# Reading an interface one swap at a time: a minibinder for an anti-sigma factor antagonist

The target is an anti-sigma factor antagonist from Lachnospiraceae, possibly one domain of the full protein. Proteins of this family help free a sigma factor by engaging the anti-sigma factor that holds it back.

Target sequence: MDACYKIVRKNLILSIGPELDHHEANKLRQISDEQLRRSRARNIILDFSVTDFMDSAGVGMIIGRYKEANLRGGRVCVVNAGRPIRKLMEISGLYKLVYEYDSLDEALDNL

The binder is an 80-residue minibinder, and this is where it begins.

Starting binder sequence: NDDEYEFEGGAELTEEDLRELTEFAANYYMRKLKMPRALAVRVGRLQVDIIAGRGDFPENLAEFRRLVRDHLERRRRAAQ

Backbone model:
Amino acid sequence: MDACYKIVRKNLILSIGPELDHHEANKLRQISDEQLRRSRARNIILDFSVTDFMDSAGVGMIIGRYKEANLRGGRVCVVNAGRPIRKLMEISGLYKLVYEYDSLDEALDNL
Amino acid sequence: NDDEYEFEGGAELTEEDLRELTEFAANYYMRKLKMPRALAVRVGRLQVDIIAGRGDFPENLAEFRRLVRDHLERRRRAAQ
């Protein structure tokens, strides 16, 4: 079982590594494409609990996941984001597209 | 998609935010790519500008790519 994802009901939960860079973004995009195809998941939950930084490739990956989930009638949300990740989301405009919750449990309760 | 997406930006970027995020990005480039501090700060600032939709996106992306490429080439030569 791949430790970087889990499916709970309609939610694909992606555990993001310490840096969301080109390599991590490509990996997570490939995993989410496959798992959305193979399951009935519609929502994507991005878990930033150990993530300290992301670059423009990370921001682009999140936008791509929003578009993919939106085509399926689902949402994208971010959980456990620390201050630097929240600030990057603020300045990039990502909060216009995705939801944020304080924890994974809170996200699961609201989706 | 790729890291070529041009972002529209969001909340207004304060000078304090710019400094903090640039330092954060610079630390990543110093650790991950072994960049000297001065170069890492330049590259970090470009990343923050790109993410925030600030400045001229094609110019910022090209300069970012050039600086990273030149650095990696210098390291490759040094390792030979």

The structures and the outcomes below all come from computation; nothing here was measured at the bench.

The site on the target mixes greasy surface with charge. Its helices offer V59, I63, L88 and I91 alongside the basic residues R83 and K87, while nearby loops add F53 and the acids E19, D21 and D55.

The binder meets this site with three segments. In its N-terminal loop, F7 rests against S56, V59, G60 and I63, and the backbones of G10 and A11 hydrogen-bond with those of target I91 and E90. On helix 1, D17 and E20 form salt bridges with K87 and R83, L21 covers K87 and L88, F24 and Y28 lie against F53, and R31 and K32 pair with E19. On helix 2, Q47 hydrogen-bonds to S56, and I51 fills a pocket lined by D55, S56, V59, L88, I91 and S92.

Each step makes one swap in the best design at that point, called the reference.

## Step 1: Y29E

Y29 sits on helix 1 of the binder, where it makes only light contact with target D55. The swap replaces its aromatic ring with a shorter, negatively charged side chain.

E29 is predicted to be strongly deleterious, so the reference keeps Y29. The model no longer places residue 29 with any confidence. A likely reason is charge: an acid here would face another acid, D55.

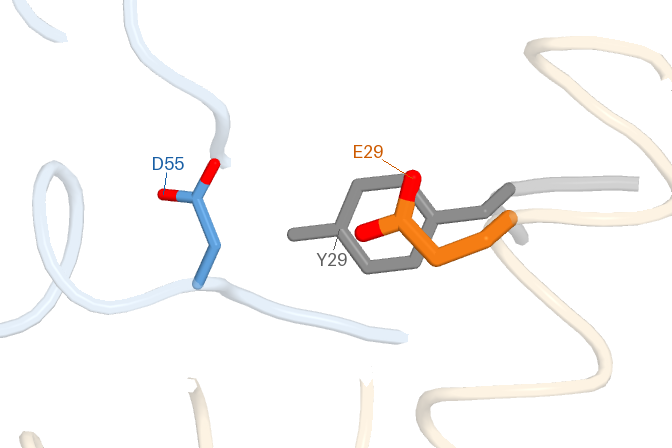
Close-up of Y29E, with the old side chain in gray, the new one in orange and target residue D55 in blue. These views use one predicted model apiece and draw its polar contacts as dashes; the text follows the consensus of the predictions, so the two can differ.

## Step 2: Y28R

One residue back on helix 1, Y28 lies against target E19 and F53 and hydrogen-bonds to D21. Arginine trades the ring for a long, positively charged chain.

By the score, R28 is far inferior, and Y28 stays. R28 still reaches E19 and F53 and even gains a salt bridge with E19, but the bond to D21 is gone. In other parts of the interface, R31 loses its own salt bridge with E19. The new charge pair probably doesn't make up for the lost aromatic ring and its bond to D21.

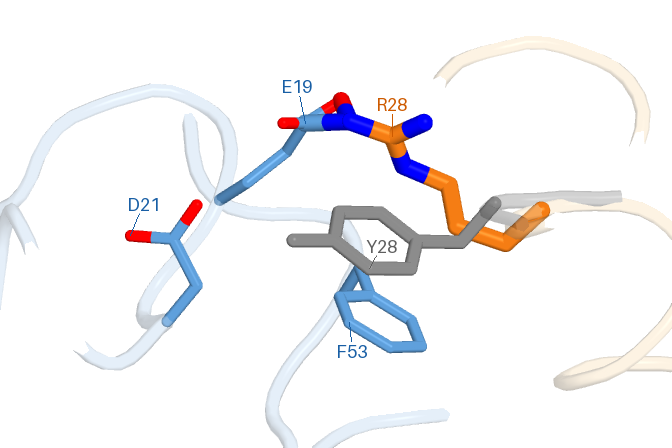
Close-up of Y28R beside target residues E19, D21 and F53.

## Step 3: E20Q

E20, also on helix 1, forms a salt bridge with target R83. Glutamine is nearly the same size but carries no charge.

Predicted binding is much weaker, and E20 is retained. Q20 has no lasting contact with the target, and D3, far off in the loop, loses its contacts with H22. The simplest inference is that a neutral amide can't replace an acid's attraction to arginine.

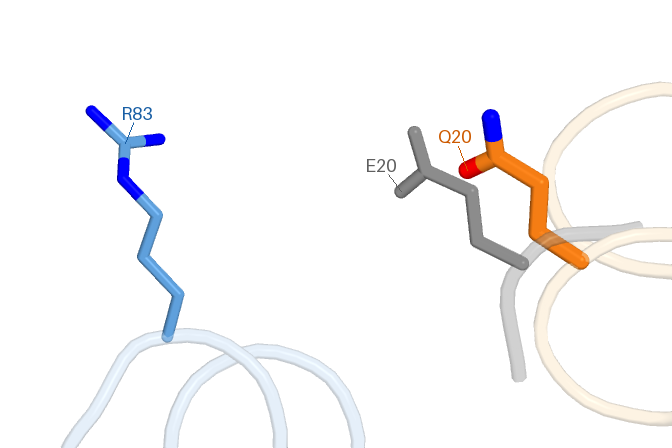
Close-up of E20Q beside target residue R83.

## Step 4: G9L

G9 is in the N-terminal loop, just brushing target I91, S92, G93 and K96. Leucine puts a bulky, greasy side chain where there was none.

The variant comes out far behind in the prediction, so G9 remains. L9 still only grazes S92, G93 and K96, while the neighbouring backbone bonds, G10 to I91 and A11 to E90, both disappear. The added bulk may be disturbing the way this loop lines up with the target.

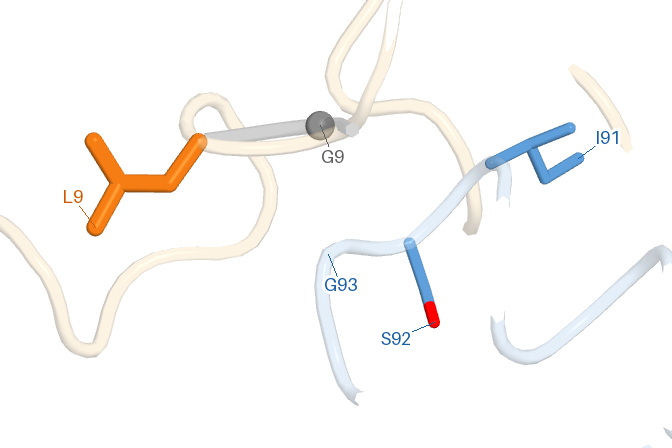
Close-up of G9L beside target residues I91, S92 and G93.

## Step 5: Y28N

This step returns to Y28, with its contacts to E19 and F53 and its hydrogen bond to D21. Asparagine is polar like tyrosine, but small and without a ring.

N28 is predicted to be severely damaging, and the reference is unchanged. It hydrogen-bonds to E19 and still touches F53, but no longer bonds to D21. As with arginine, what's missing is the aromatic ring and the link to D21, which is probably why polarity alone falls short.

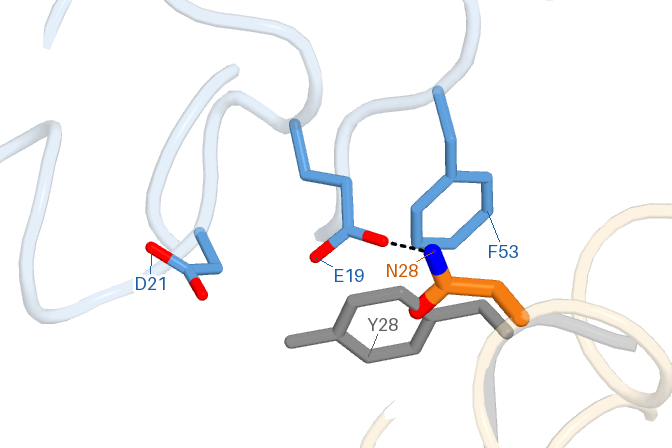
Close-up of Y28N beside target residues E19, D21 and F53.

## Step 6: I51V

I51 sits on helix 2 and is buried against D55, S56, V59, L88, I91 and S92 of the target. Valine has the same greasy character with one carbon fewer.

The shorter side chain is predicted to be deleterious, and I51 stays. V51 keeps S56, V59, I91 and S92 but gives up D55 and L88. It is plausibly just too small to fill the pocket.

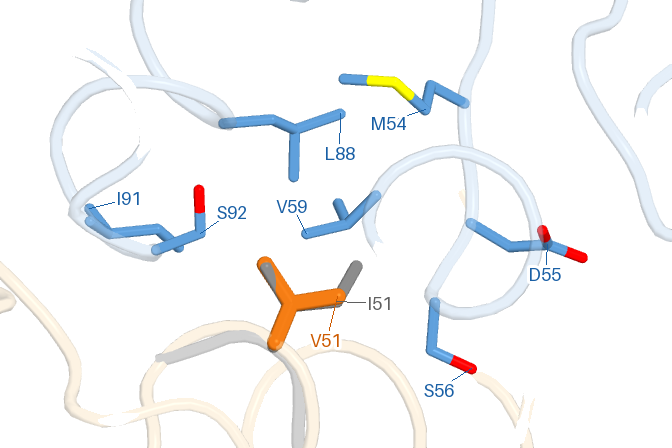
Close-up of I51V beside target residues M54, D55, S56, V59, L88, I91 and S92.

## Step 7: A11F

A11, in the loop, rests on target E90 and shares a backbone-to-backbone hydrogen bond with it. Phenylalanine is far larger.

F11 is inferior by the score, so the reference keeps A11. The new ring still lies against E90, but the backbone bond is lost, as is D3's contact with H22. The large side chain probably gets in the way of that close backbone pairing.

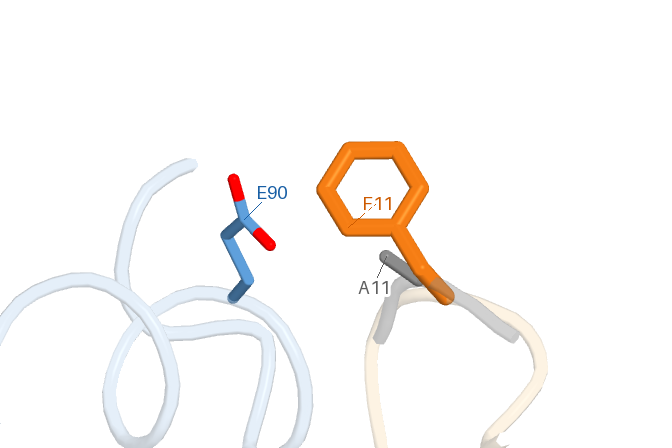
Close-up of A11F beside target residue E90.

## Step 8: L21R

L21 is on the face of helix 1 that covers target K87 and L88. Arginine is longer and positively charged.

Predicted binding is far weaker, and L21 is kept. The model finds no reliable placement for R21. A positive charge beside K87, in a spot that had held a greasy side chain, is the probable cause.

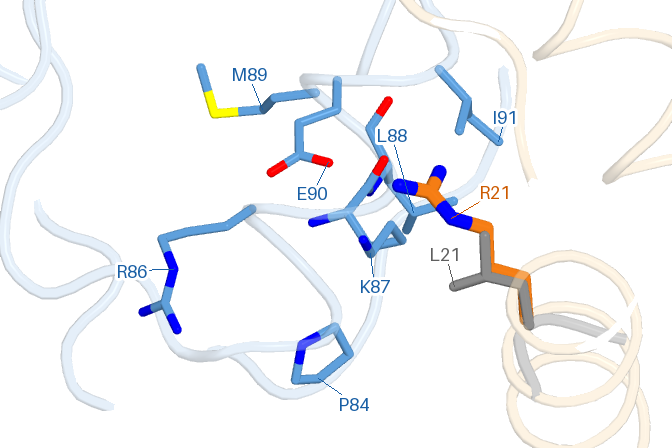
Close-up of L21R, laid onto the earlier design's pose, near target residues P84, R86, K87, L88, M89, E90 and I91.

## Step 9: I51N

Back at I51, in its pocket of D55, S56, V59, L88, I91 and S92, the swap is now to asparagine, a polar side chain.

This is predicted to be highly damaging, and I51 holds its place. The model has no trustworthy position for N51. Burying a polar amide against V59, L88 and I91 is likely to be costly, and the side chain is also smaller than isoleucine.

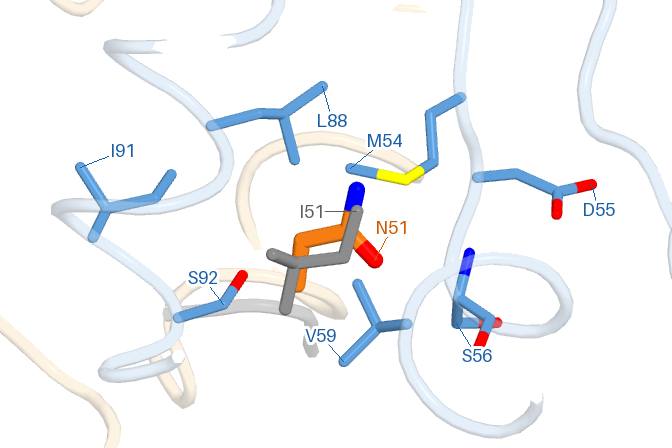
Close-up of I51N beside target residues M54, D55, S56, V59, L88, I91 and S92.

## Step 10: G10L

G10 meets the target through its backbone, which hydrogen-bonds with that of I91. Leucine adds a greasy side chain at this point in the loop.

L10 comes out behind in the prediction, and G10 stays. Yet the variant gains contacts: L10 touches E90 and I91 and keeps its backbone bond, G9 pairs with S92, and Y5 reaches G64 and K67. The one listed loss is A11's backbone bond with E90. That may matter, but the contacts don't clearly explain the result.

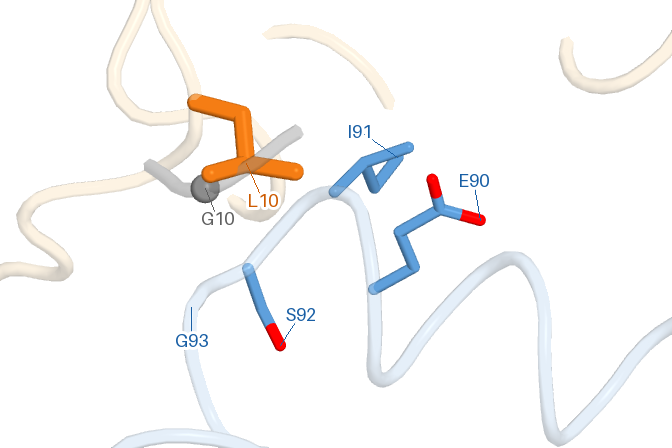
Close-up of G10L beside target residues E90, I91, S92 and G93.

## Step 11: D17Q

D17, near the start of helix 1, lies against target K87 and forms a salt bridge with it. Glutamine is longer and uncharged.

By the score the variant is far inferior, so D17 remains. Q17 has no dependable modelled position. Losing the negative charge opposite K87 is the likeliest reason.

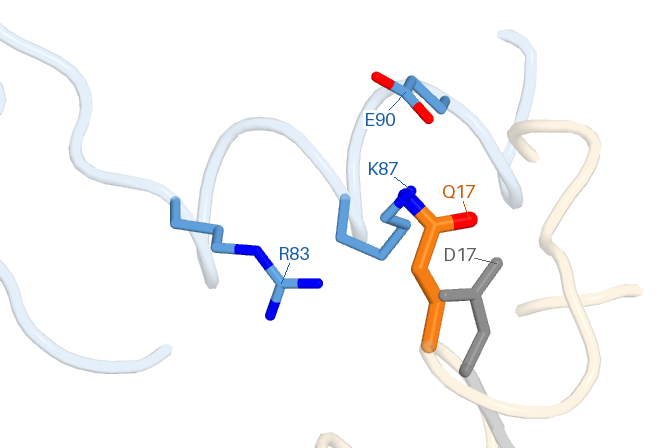
Close-up of D17Q, laid onto the earlier design's pose, near target residues R83, K87 and E90.

## Step 12: V48Q

V48, on helix 2, has only slight contact with target I91. Glutamine is longer and polar.

Q48 is predicted to be strongly deleterious, and V48 is retained. It skims L88 and I91, and D3 loses its contact with H22. These small changes don't account for so large a drop, though a polar side chain may sit poorly next to greasy L88 and I91.

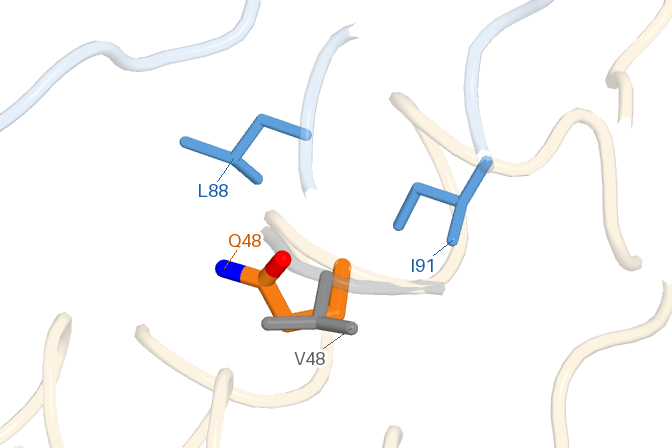
Close-up of V48Q beside target residues L88 and I91.

## Step 13: L21Y

L21 is up again, with its contacts to K87 and L88. Tyrosine brings an aromatic ring with a hydroxyl group on it.

Predicted binding is weaker, and the reference still carries L21. Y21 touches L88 and I91 and hydrogen-bonds to the backbone of M54, but no longer covers K87. Several bonds vanish elsewhere: A11 to E90, Y28 to D21 and R31 to E19. The bigger, more polar side chain may fit only at the expense of its neighbours.

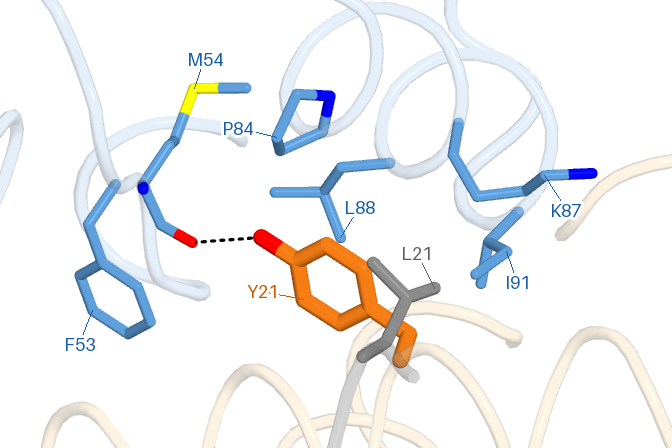
Close-up of L21Y beside target residues F53, M54, P84, K87, L88 and I91.

## Step 14: V48A

At V48, which has its slight contact with I91, alanine keeps the greasy character but removes most of the bulk.

A48 is predicted to be damaging, so V48 stays. It has no lasting contact with the target. I50 gains S56 and Y5 gains G64 and K67, while D3 loses H22 and A11 loses its backbone bond with E90. Alanine is perhaps too small here, but the mixed contacts leave the cause open.

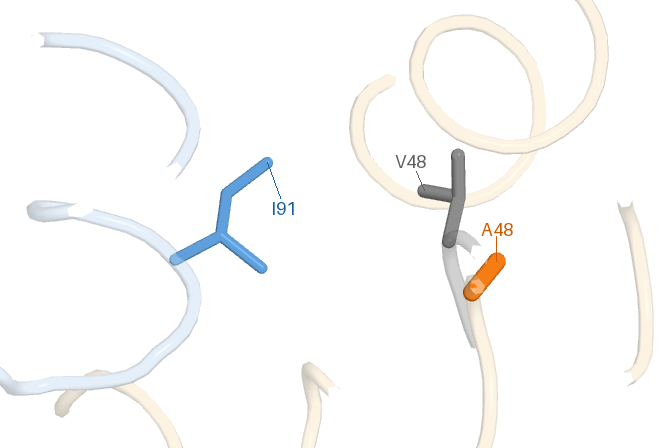
Close-up of V48A beside target residue I91.

## Step 15: G9A

G9, the loop residue that brushes I91, S92, G93 and K96, now becomes alanine, the smallest step up from glycine.

The variant is inferior by the score, and G9 is kept. A9 grazes only I91 and K96, and D3 loses its contact with H22. Even a single methyl group may be unwelcome in this tight stretch of loop.

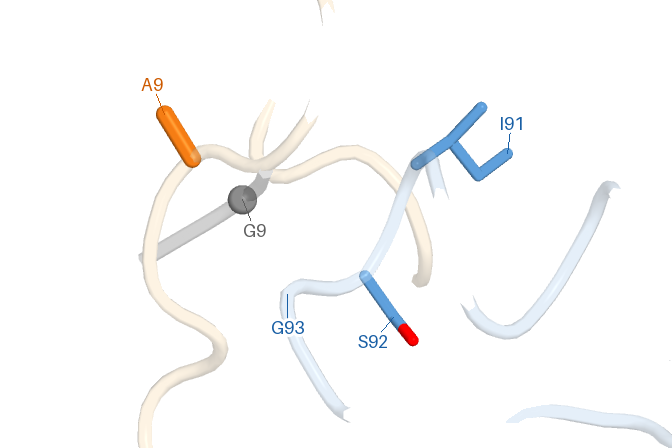
Close-up of G9A beside target residues I91, S92 and G93.

## Step 16: A25H

A25, in the middle of helix 1, touches target F53 and little else. Histidine offers a larger, aromatic and polar side chain.

H25 comes out ahead in the prediction and is carried forward, so the reference now has H25. It lies against F53, D55 and L88, and its side chain hydrogen-bonds to the backbone of M54. E20's salt bridge with R83 drops out of the model, but the score improves all the same. The gain probably comes from a ring that fills space alanine left empty.

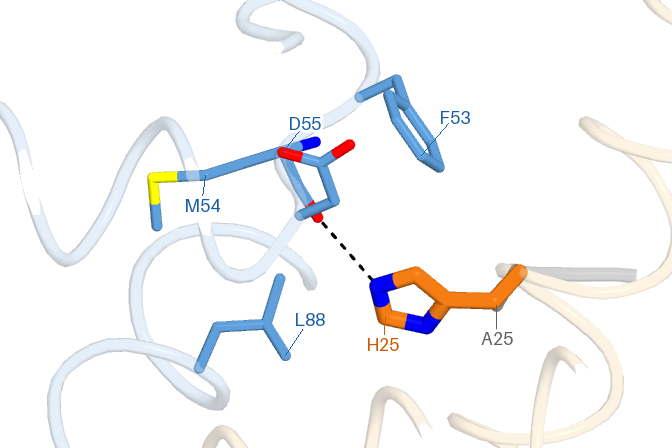
Close-up of A25H beside target residues F53, M54, D55 and L88.

## Step 17: Q47N

Q47, on helix 2, hydrogen-bonds to S56 through both that residue's side chain and its backbone. Asparagine has the same amide on a shorter chain.

The swap is predicted to be neutral, and the reference keeps Q47. N47 holds both bonds to S56 and also touches D55. Around it, Y29 gains a hydrogen bond to D55, while D17 and A11 lose some of their packing. Keeping the amide is probably what makes the change harmless.

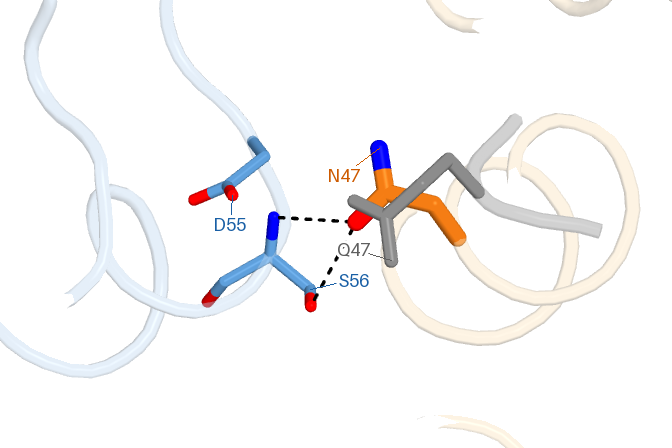
Close-up of Q47N beside target residues D55 and S56.

## Step 18: L21F

L21 still covers K87 and L88 in the reference with H25. Phenylalanine supplies a flat aromatic ring without tyrosine's hydroxyl.

F21 is predicted to be advantageous and joins H25 in the reference. It spreads over P84, K87, L88 and I91. The salt bridge between E20 and R83 returns, D2 forms one with R65, and I51 and A52 lose contact with I91. A larger, fully greasy surface suits this patch, which plausibly explains the gain.

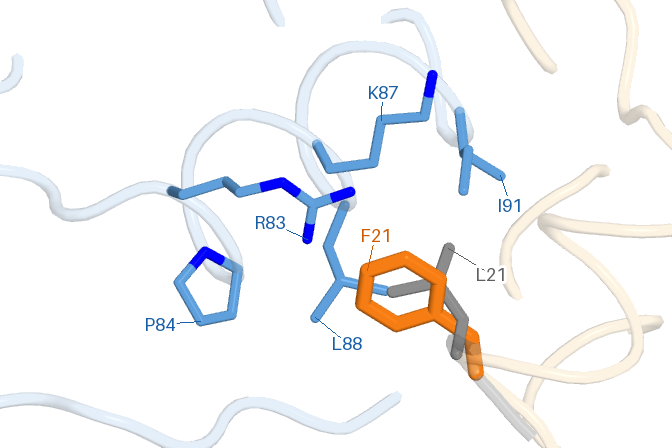
Close-up of L21F beside target residues R83, P84, K87, L88 and I91.

## Step 19: Y29D

In the reference with H25 and F21, Y29 hydrogen-bonds to target D55. Aspartate is short and negatively charged.

Predicted binding is far weaker, and Y29 stays. The model can't settle on a position for D29. As with glutamate, an acid facing D55 probably meets repulsion, and the tyrosine's bond is lost too.

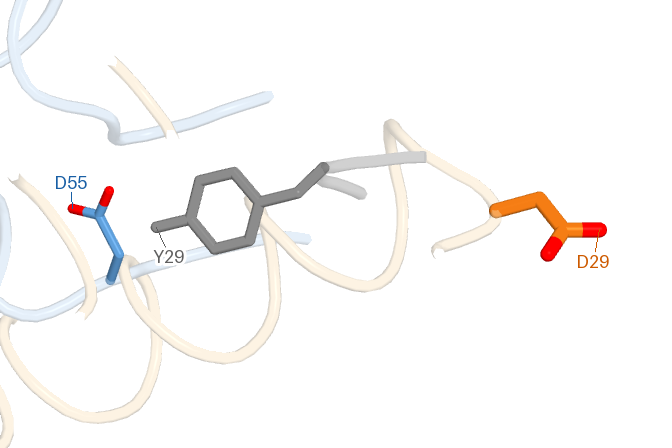
Close-up of Y29D, laid onto the earlier design's pose, near target residue D55.

## The final design

The best design is the start plus two swaps, A25H and L21F. It is predicted to be far better than the starting binder, with a confidently modelled interface.

Final binder sequence: NDDEYEFEGGAELTEEDLREFTEFHANYYMRKLKMPRALAVRVGRLQVDIIAGRGDFPENLAEFRRLVRDHLERRRRAAQ

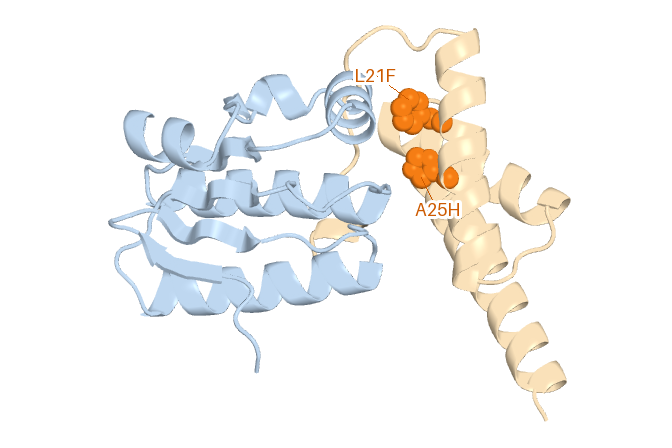
The whole final complex, with the target in pale blue, the binder in pale orange, and the swapped residues H25 and F21 as orange spheres.

## What this target wants from a binder

The predictions favor a helix 1 that is greasy and aromatic in the middle and charged at the edges. Position 21, over P84, K87, L88 and I91, does best with phenylalanine. Leucine is next, while tyrosine and arginine both fall behind leucine, although phenylalanine was tried only after H25 was in place. Position 25 prefers histidine to alanine. Position 28 calls for tyrosine, next to F53 and D21, and position 29 should not carry an acid facing D55.

Acids are favored at 17 and 20, opposite K87 and R83. The case for 20 is less tidy, since its salt bridge disappeared in a step that still improved the score.

On helix 2, position 51 needs the full size of isoleucine, and 47 needs an amide, long or short, for S56. Valine is the best of the three residues tried at 48, for reasons the contacts leave unclear.

In the loop, the predictions favor glycine at 9 and 10 and a small residue at 11, where the backbone runs close to E90, I91 and S92. Extra contacts from a bigger side chain didn't pay there.

F7, F24, R31 and K32 also look important from their contacts, but no swap tested them.